Researcher: This site on glutamine--fructose-6-phosphate aminotransferase mixes greasy helical surfaces with charged and amide side chains. A binder has to cover the former while leaving partners for the latter. Our candidate is a 65-residue minibinder.

The target sequence is: MTLLAYACAGKLTEGRKLLLETASQINDMLNPRYEGYIKELAEKIKDVESMYIIGKDVNYPMALESAIKLQEVSYIHAEGFAGGELKHGPIALISEGTPCITIVANDHTKQEVLSNAMEVKSRGGYIIGVSPEKNDIFDYWIKVPDAGMASPIVSIIPIQILAYQLAILRENNPDMPRNLAKSVTVK

The starting binder is: LEALIRAITDELMDNLSGMVADNIAAMPSSTSREERRERRRFSAFRLRTTRRAALIHLRFVFYNQ

This is the structural model for those sequences.
């Protein structure tokens, strides 16, 4: 296994430190205040029929996973994009109030992702920025720490919180736990 | 390579699971049983989805390096 070829003592120690720091950052986002802030967003968008998630490069798989999670637990028609893909057709489907989650990294992709979000906003989209820093483009800002190489894992956390909360709000009747349990057991 | 990805993921999740368990144990004694149960369900959901996200990210990084 090639992993042993990379297990020099110094690099292994640095990697374990990053994993501990990443776990701590994720744990800090599992608190009632942060969850309540995201619940306010969930209340705003609970009735939408569709939404988009933009993530580029290392955040593209996170955008795809986020879309799947939103579909699975809240039944919203959610689609993940790398940004440039929106210009080839999907942007025509944006209507007033369509939520667009934008995963912003502090790397070379930042400006392109923000430009893509601006195009969605110009079409009436509601821009939800998942970002270490606020930006005037965002209609709603969900702050995440900059976790370096682990940032994509950290950035998906608030989206998972949102998906859970949307599921609760959209299935707010006595049958919600039964429907959710049936869906889980099919896996 | 998959063994490395899983080992990294397992270590992250072991760290996080311990912290989550500590948070639940630290909840005030005045917290209702229903509130504790909901917190455990929510935490379990987030641990499962975090593990999946970590696997997806690490696979992308290692297979596209």
């Amino acid at each position: 296994m090639t992993l042993l070829a990379y297990a020099c003592a110094g690099k292994l120690t640095e990697g374990r430190k990053l994993l501990l720091e990443t776990a701590s950052q994720i744990n800090d986002m599992l608190n009632p205040r942060y969850e309540g802030y995201i619940k306010e967003l969930a209340e705003k968008i609970k009735d939408v029929e569709s939404m988009y998630i933009i993530g580029k490069d290392v955040n593209y798989p996170m955008a795809l996973e986020s879309a799947i999670k939103l579909q699975e637990v809240s039944y919203i028609h959610a689609e993940g994009f790398a940004g440039g893909e929106l210009k080839h057709g999907p942007i025509a489907l944006i209507s007033e109030g369509t939520p667009c989650i934008t995963i912003v990294a502090n790397d070379h992709t930042k400006q392109e992702v923000l430009s893509n979000a601006m195009e969605v906003k110009s079409r009436g989209g509601y821009i939800i920025g998942v970002s270490p820093e606020k930006n005037d483009i965002f209609d709603y800002w969900i702050k995440v720490p900059d976790a370096g190489m682990a940032s994509p894992i950290v950035s998906i956390i608030p989206i998972q919180i949102l998906a859970y909360q949307l599921a609760i709000l959209r299935e707010n009747n006595p049958d919600m736990p039964r429907n959710l349990a049936k869906s889980v057991t099919v896996k | 390579l998959e063994a490395l990805i899983r080992a990294i993921t397992d270590e992250l999740m072991d760290n996080l699971s311990g912290m989550v368990a500590d948070n639940i144990a630290a909840m005030p004694s005045s917290t209702s049983r229903e509130e504790r149960r909901e917190r455990r369900r929510f935490s379990a959901f987030r641990l499962r989805t975090t593990r999946r996200a970590a696997l997806i990210h690490l696979r992308f990084v290692f297979y596209n390096q």

Modeller: The structures here are computed, so every effect on binding is a prediction too. Each round is compared with the incumbent, the best design so far, and edits always refer to binder positions.

Researcher: Suppose His57Phe goes into the second helix. What happens to binding?

Modeller: It would probably weaken. His57 lies against the target's Pro152 and Ile153 and hydrogen-bonds to the backbone of Met149. Phenylalanine keeps that packing and adds Val58 and Met62, but cannot make the bond. Even with a new salt bridge from binder Arg41 to target Asp175, the design falls behind, suggesting that the ring's polar nitrogen matters. His57 stays.

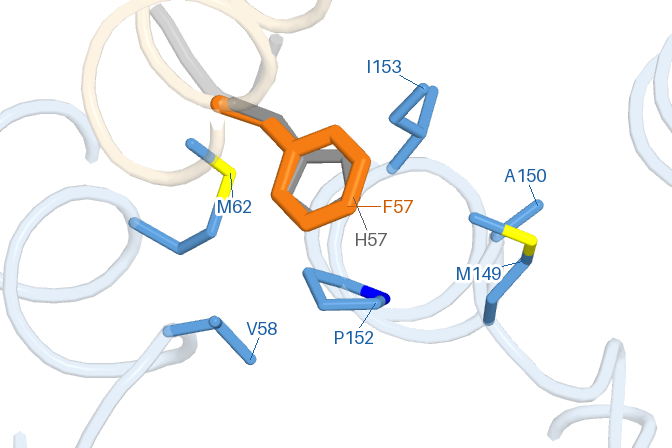
His57Phe near target Met149, Pro152 and Ile153, with the old side chain gray, the new one orange and target residues blue. Dashes in these pictures mark polar contacts in a single prediction; the discussion ignores those that don't recur across predictions.

Researcher: What does Leu1Tyr do to affinity?

Modeller: It is predicted to leave it alone. Neither residue at the binder's tip holds a lasting contact with the target. Binder Arg39 gains a hydrogen bond to the backbone of target Leu30, without evident benefit.

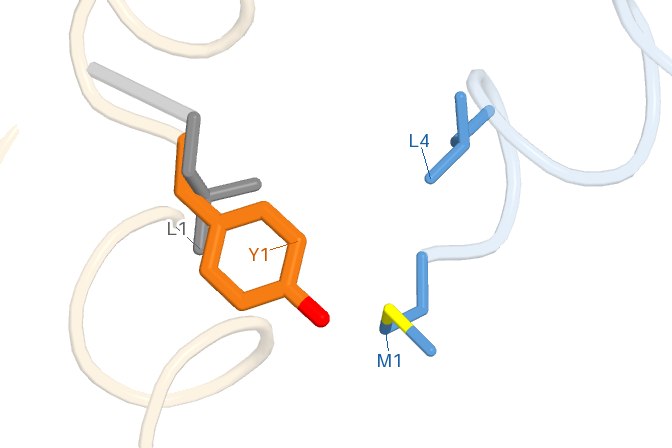
Leu1Tyr beside target Met1 and Leu4.

Researcher: Where does Leu1Met stand relative to the incumbent?

Modeller: Level with it, by prediction. Flexible methionine finds no stable partner either, although binder Ile8 now touches target Leu3. Leu1 is retained.

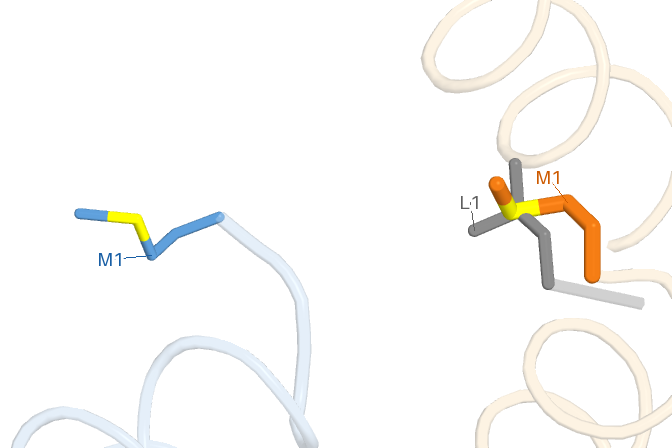
Leu1Met beside target Met1.

Researcher: In which direction does Thr49Asn move binding?

Modeller: Upward: predicted binding improves. Thr49, midway along the second helix, rests on the target's Lys69 and Gln160. Asparagine preserves that packing and the backbone hydrogen bond to Gln160, but trades the side-chain bond to Gln160 for one to Lys69. Its amide oxygen plausibly makes a good acceptor for the lysine's ammonium group. Binder Leu4 also settles against the target's own Leu4. This becomes the incumbent.

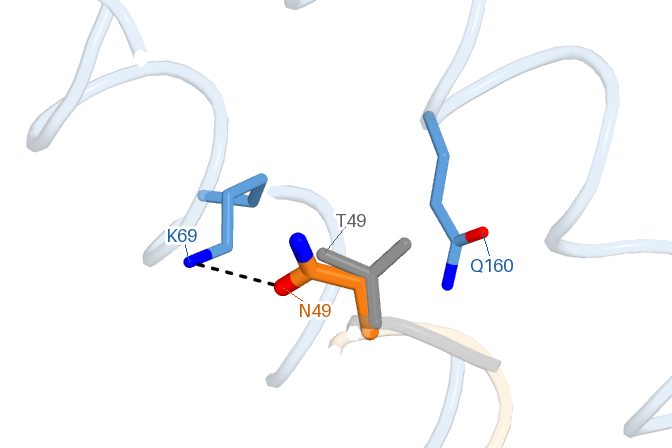
Thr49Asn with target Lys69 and Gln160.

Researcher: Explain what Phe62Met does.

Modeller: It leaves modelled binding unchanged. Near the end of the second helix, neither side chain engages the target consistently. Binder Arg41 gains a hydrogen bond to target Asn173, while binder Leu12 loses touch with target Ile153. We keep Phe62.

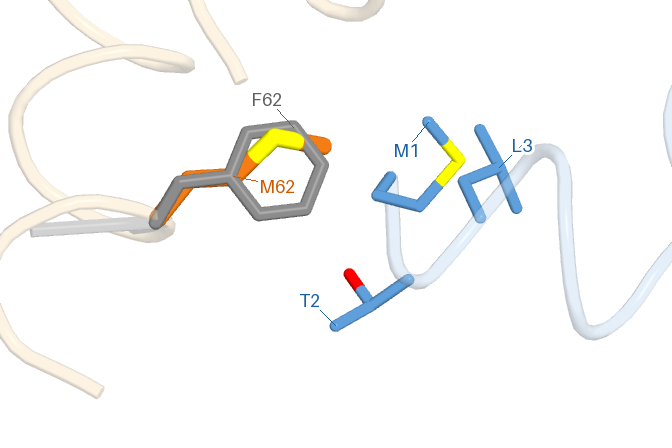
Phe62Met near target Met1, Thr2 and Leu3.

Researcher: Is Thr9Val harmful or helpful?

Modeller: Neither; it is expected to be roughly neutral. This first-helix position is out of the target's reach, so replacing a hydroxyl with a methyl changes no direct interaction. Binder Leu12 again leaves target Ile153, at no apparent cost. Thr9 stays.

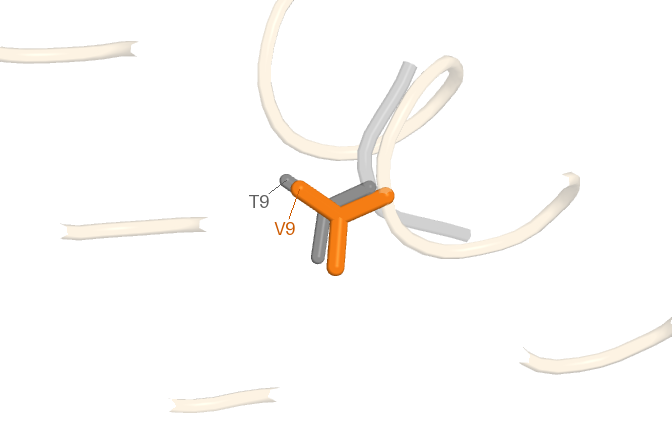
Thr9Val, with no target residue close enough to draw.

Researcher: Suppose we introduce Asn23Asp?

Modeller: Probably little change at all. Both residues hydrogen-bond to target Asn27 from the first helix. An amide oxygen and a carboxylate can each accept a hydrogen bond, which may be all that is needed here. The incumbent stands.

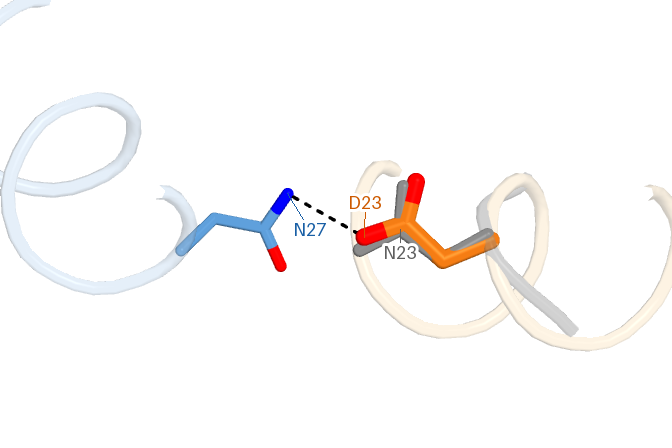
Asn23Asp with target Asn27.

Researcher: How does Leu16Tyr affect affinity?

Modeller: Predicted affinity holds steady. Leu16, in the first helix, sits on the target's Ala23, Ile26 and Asn27, and tyrosine extends that coverage to Leu30. Meanwhile the contact between the two Leu4 residues disappears. There seems to be room for a ring but no net reward, so leucine remains.

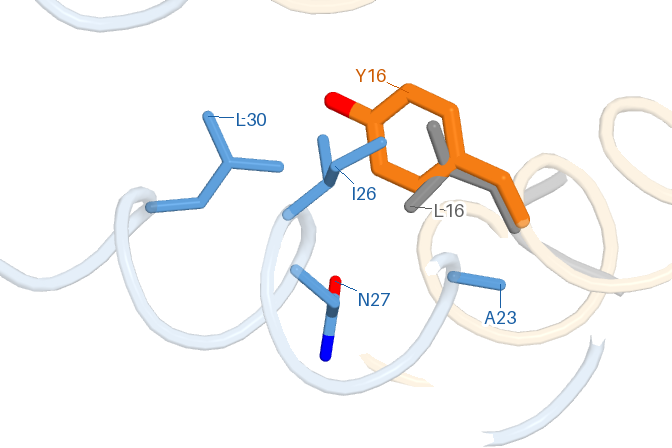
Leu16Tyr against target Ala23, Ile26, Asn27 and Leu30.

Researcher: How does Phe62Arg compare with the incumbent?

Modeller: It is predicted to fall behind, and we keep Phe62. Neither residue has a persistent target contact. Binder Leu1 and Ile8 gain target Leu4, and binder Val61 gains target Thr2. Binder Leu12 loses target Ile153, but that also happened in neutral rounds, so the contacts don't explain the decline. Since methionine was tolerated, the charge may be unwelcome.

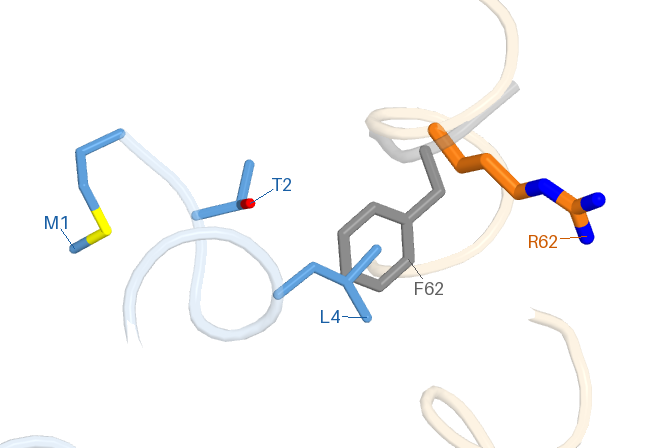
Phe62Arg near target Met1, Thr2 and Leu4.

Researcher: Which way does Ser29Glu shift binding?

Modeller: In neither direction, according to the models. The position lies in the loop between the binder's helices, where the new charge finds no target partner. The Leu4 pair separates again, and the edit is not adopted.

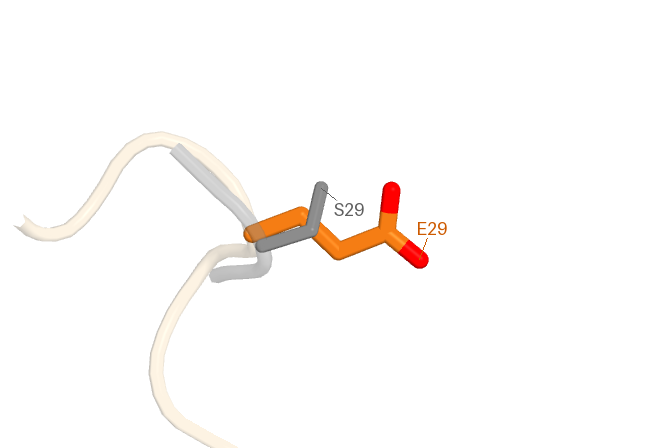
Ser29Glu, with no target residue near enough to show.

Researcher: What is the effect of Phe42Ala?

Modeller: Binding is expected to stay about the same. Phe42, early in the second helix, covers the target's Glu35, Ile161 and Tyr164. Alanine reaches only Tyr164, and the Leu4 pairing is lost. However, binder Arg46 now forms a salt bridge with Glu35, which may compensate for the missing ring. Phe42 is retained.

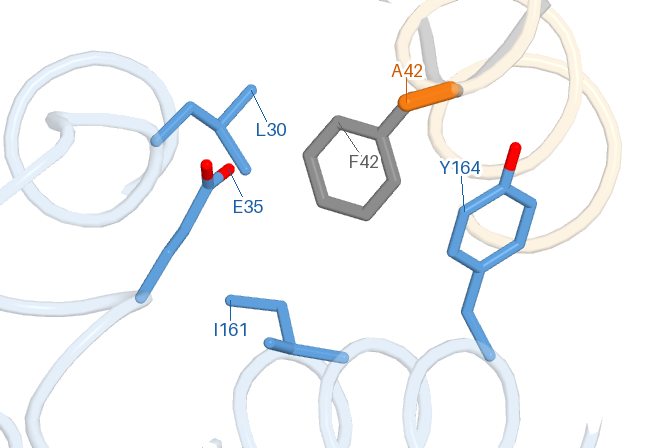
Phe42Ala among target Leu30, Glu35, Ile161 and Tyr164.

Researcher: Does Leu4Phe help or harm the complex?

Modeller: Neither, in the predictions. At the start of the first helix, leucine meets only target Leu4, whereas phenylalanine also spreads onto Leu3 and Ala7. Extra nonpolar coverage at this edge appears to count for little, and the incumbent holds.

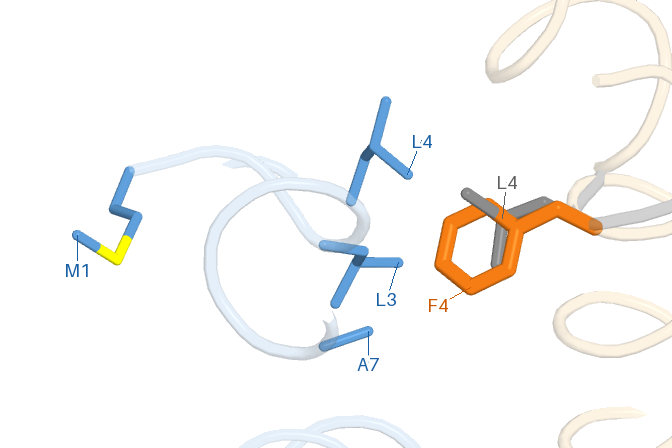
Leu4Phe against target Leu3, Leu4 and Ala7.

Researcher: What would happen with Phe60Pro?

Modeller: Binding would probably weaken sharply. Phe60 lies across the target's Asp57, Val58 and Pro61, and proline keeps none of those contacts. Lacking a backbone NH, proline may also distort the second helix, and this edit cannot separate the two effects. Binder Gln65 picks up target Thr2, while binder Leu12 slips off target Leu19. Phe60 stays.

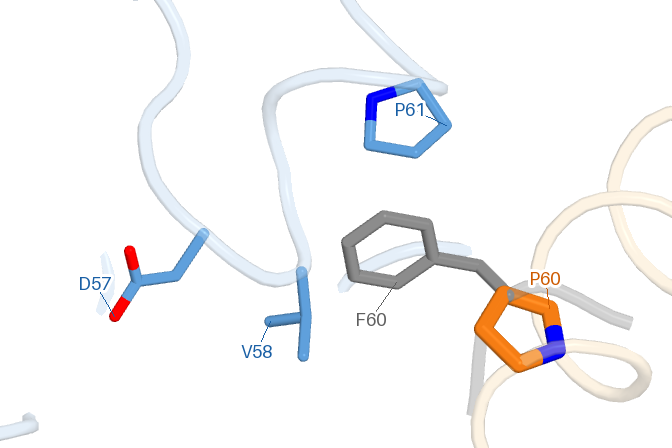
Phe60Pro with target Asp57, Val58 and Pro61.

Researcher: What does Arg46Ile do to affinity?

Modeller: It raises the predicted affinity. In the incumbent, Arg46 of the second helix packs against the target's Leu30 and Ile161 without a salt bridge. Isoleucine keeps both contacts and adds Gln160, and binder Thr50 gains a hydrogen bond to Gln160. A branched hydrocarbon probably suits this greasy patch better than an unpaired charge. The new incumbent carries Thr49Asn+Arg46Ile.

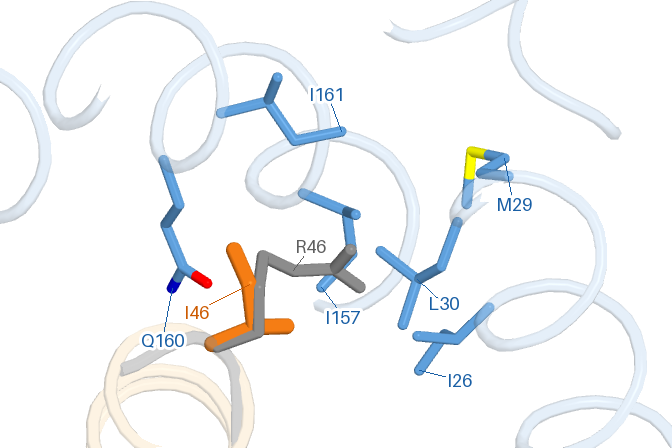
Arg46Ile among target Leu30, Ile157, Gln160 and Ile161.

Researcher: Where does Gln65Arg stand against that design?

Modeller: About even in predicted binding. The terminal glutamine has no regular partner, while arginine forms a salt bridge with target Asp57 and touches Val58. Such a bridge at a chain end may gain little over contact with water. It is not carried forward.

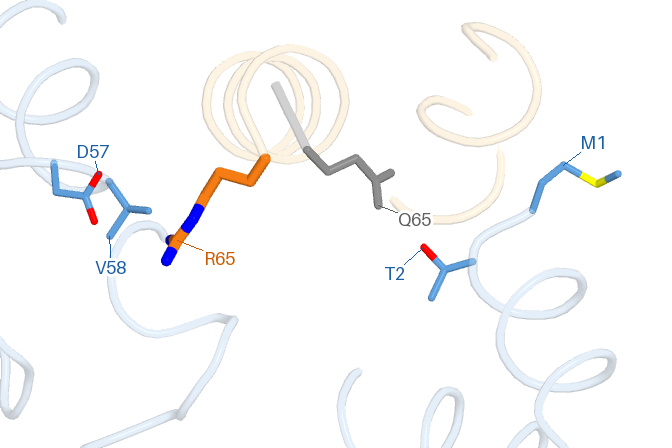
Gln65Arg near target Asp57 and Val58.

Researcher: Does Phe62Leu move binding up or down?

Modeller: No shift is predicted. In the current incumbent, Phe62 does touch target Leu4. Leucine gives that up, while binder Arg41 gains contact with target Pro174. As with methionine, another nonpolar residue seems acceptable. Phe62 remains.

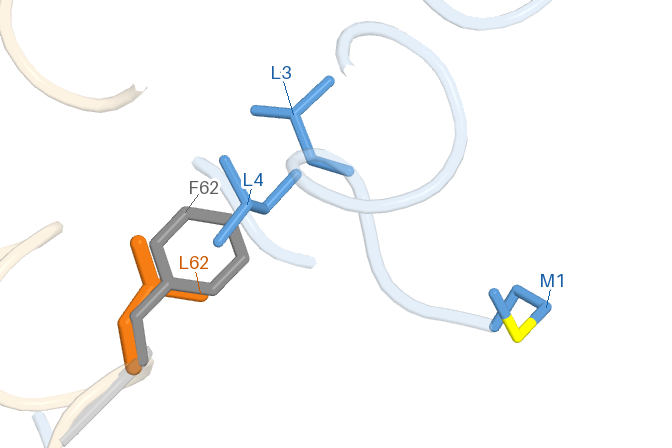
Phe62Leu near target Met1, Leu3 and Leu4.

Researcher: Which design is best overall?

Modeller: Thr49Asn+Arg46Ile, which is predicted to bind far better than the starting design, with a confidently modelled interface.

Its sequence is: LEALIRAITDELMDNLSGMVADNIAAMPSSTSREERRERRRFSAFILRNTRRAALIHLRFVFYNQ

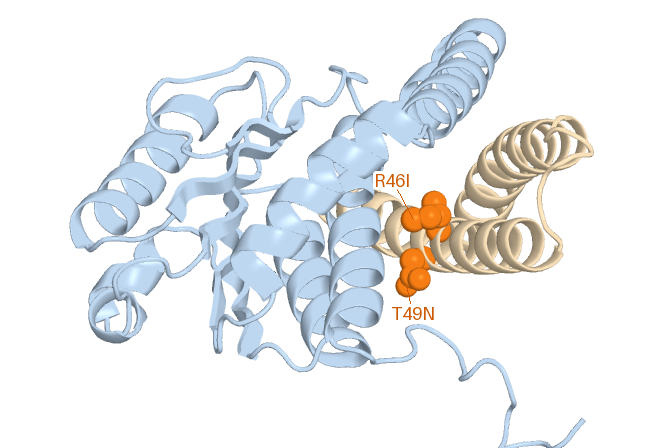
The final complex, with the target pale blue, the binder pale orange and the side chains that differ from the start as orange spheres.

Researcher: So what does this target want from a binder?

Modeller: The predictions favor chemistry matched to each patch along the second helix. That means nonpolar isoleucine at binder position 46 against target Leu30 and Ile161, and an amide at 49 for target Lys69, with Thr50 bonding to target Gln160. They also favor keeping His57 for the backbone of target Met149, and Phe60 over target Val58 and Pro61.

The first helix lays Ile8, Leu12, Leu16 and Met19 along the target's stretch from Leu19 to Asn27, though of those only position 16 was varied. Binder position 23 takes either asparagine or aspartate as a partner for target Asn27.

The models argue against proline at 60, phenylalanine at 57 and arginine at 62, where nonpolar residues are tolerated. Larger rings at 4 and 16, or a salt bridge at the tail, add contacts without improving predicted binding.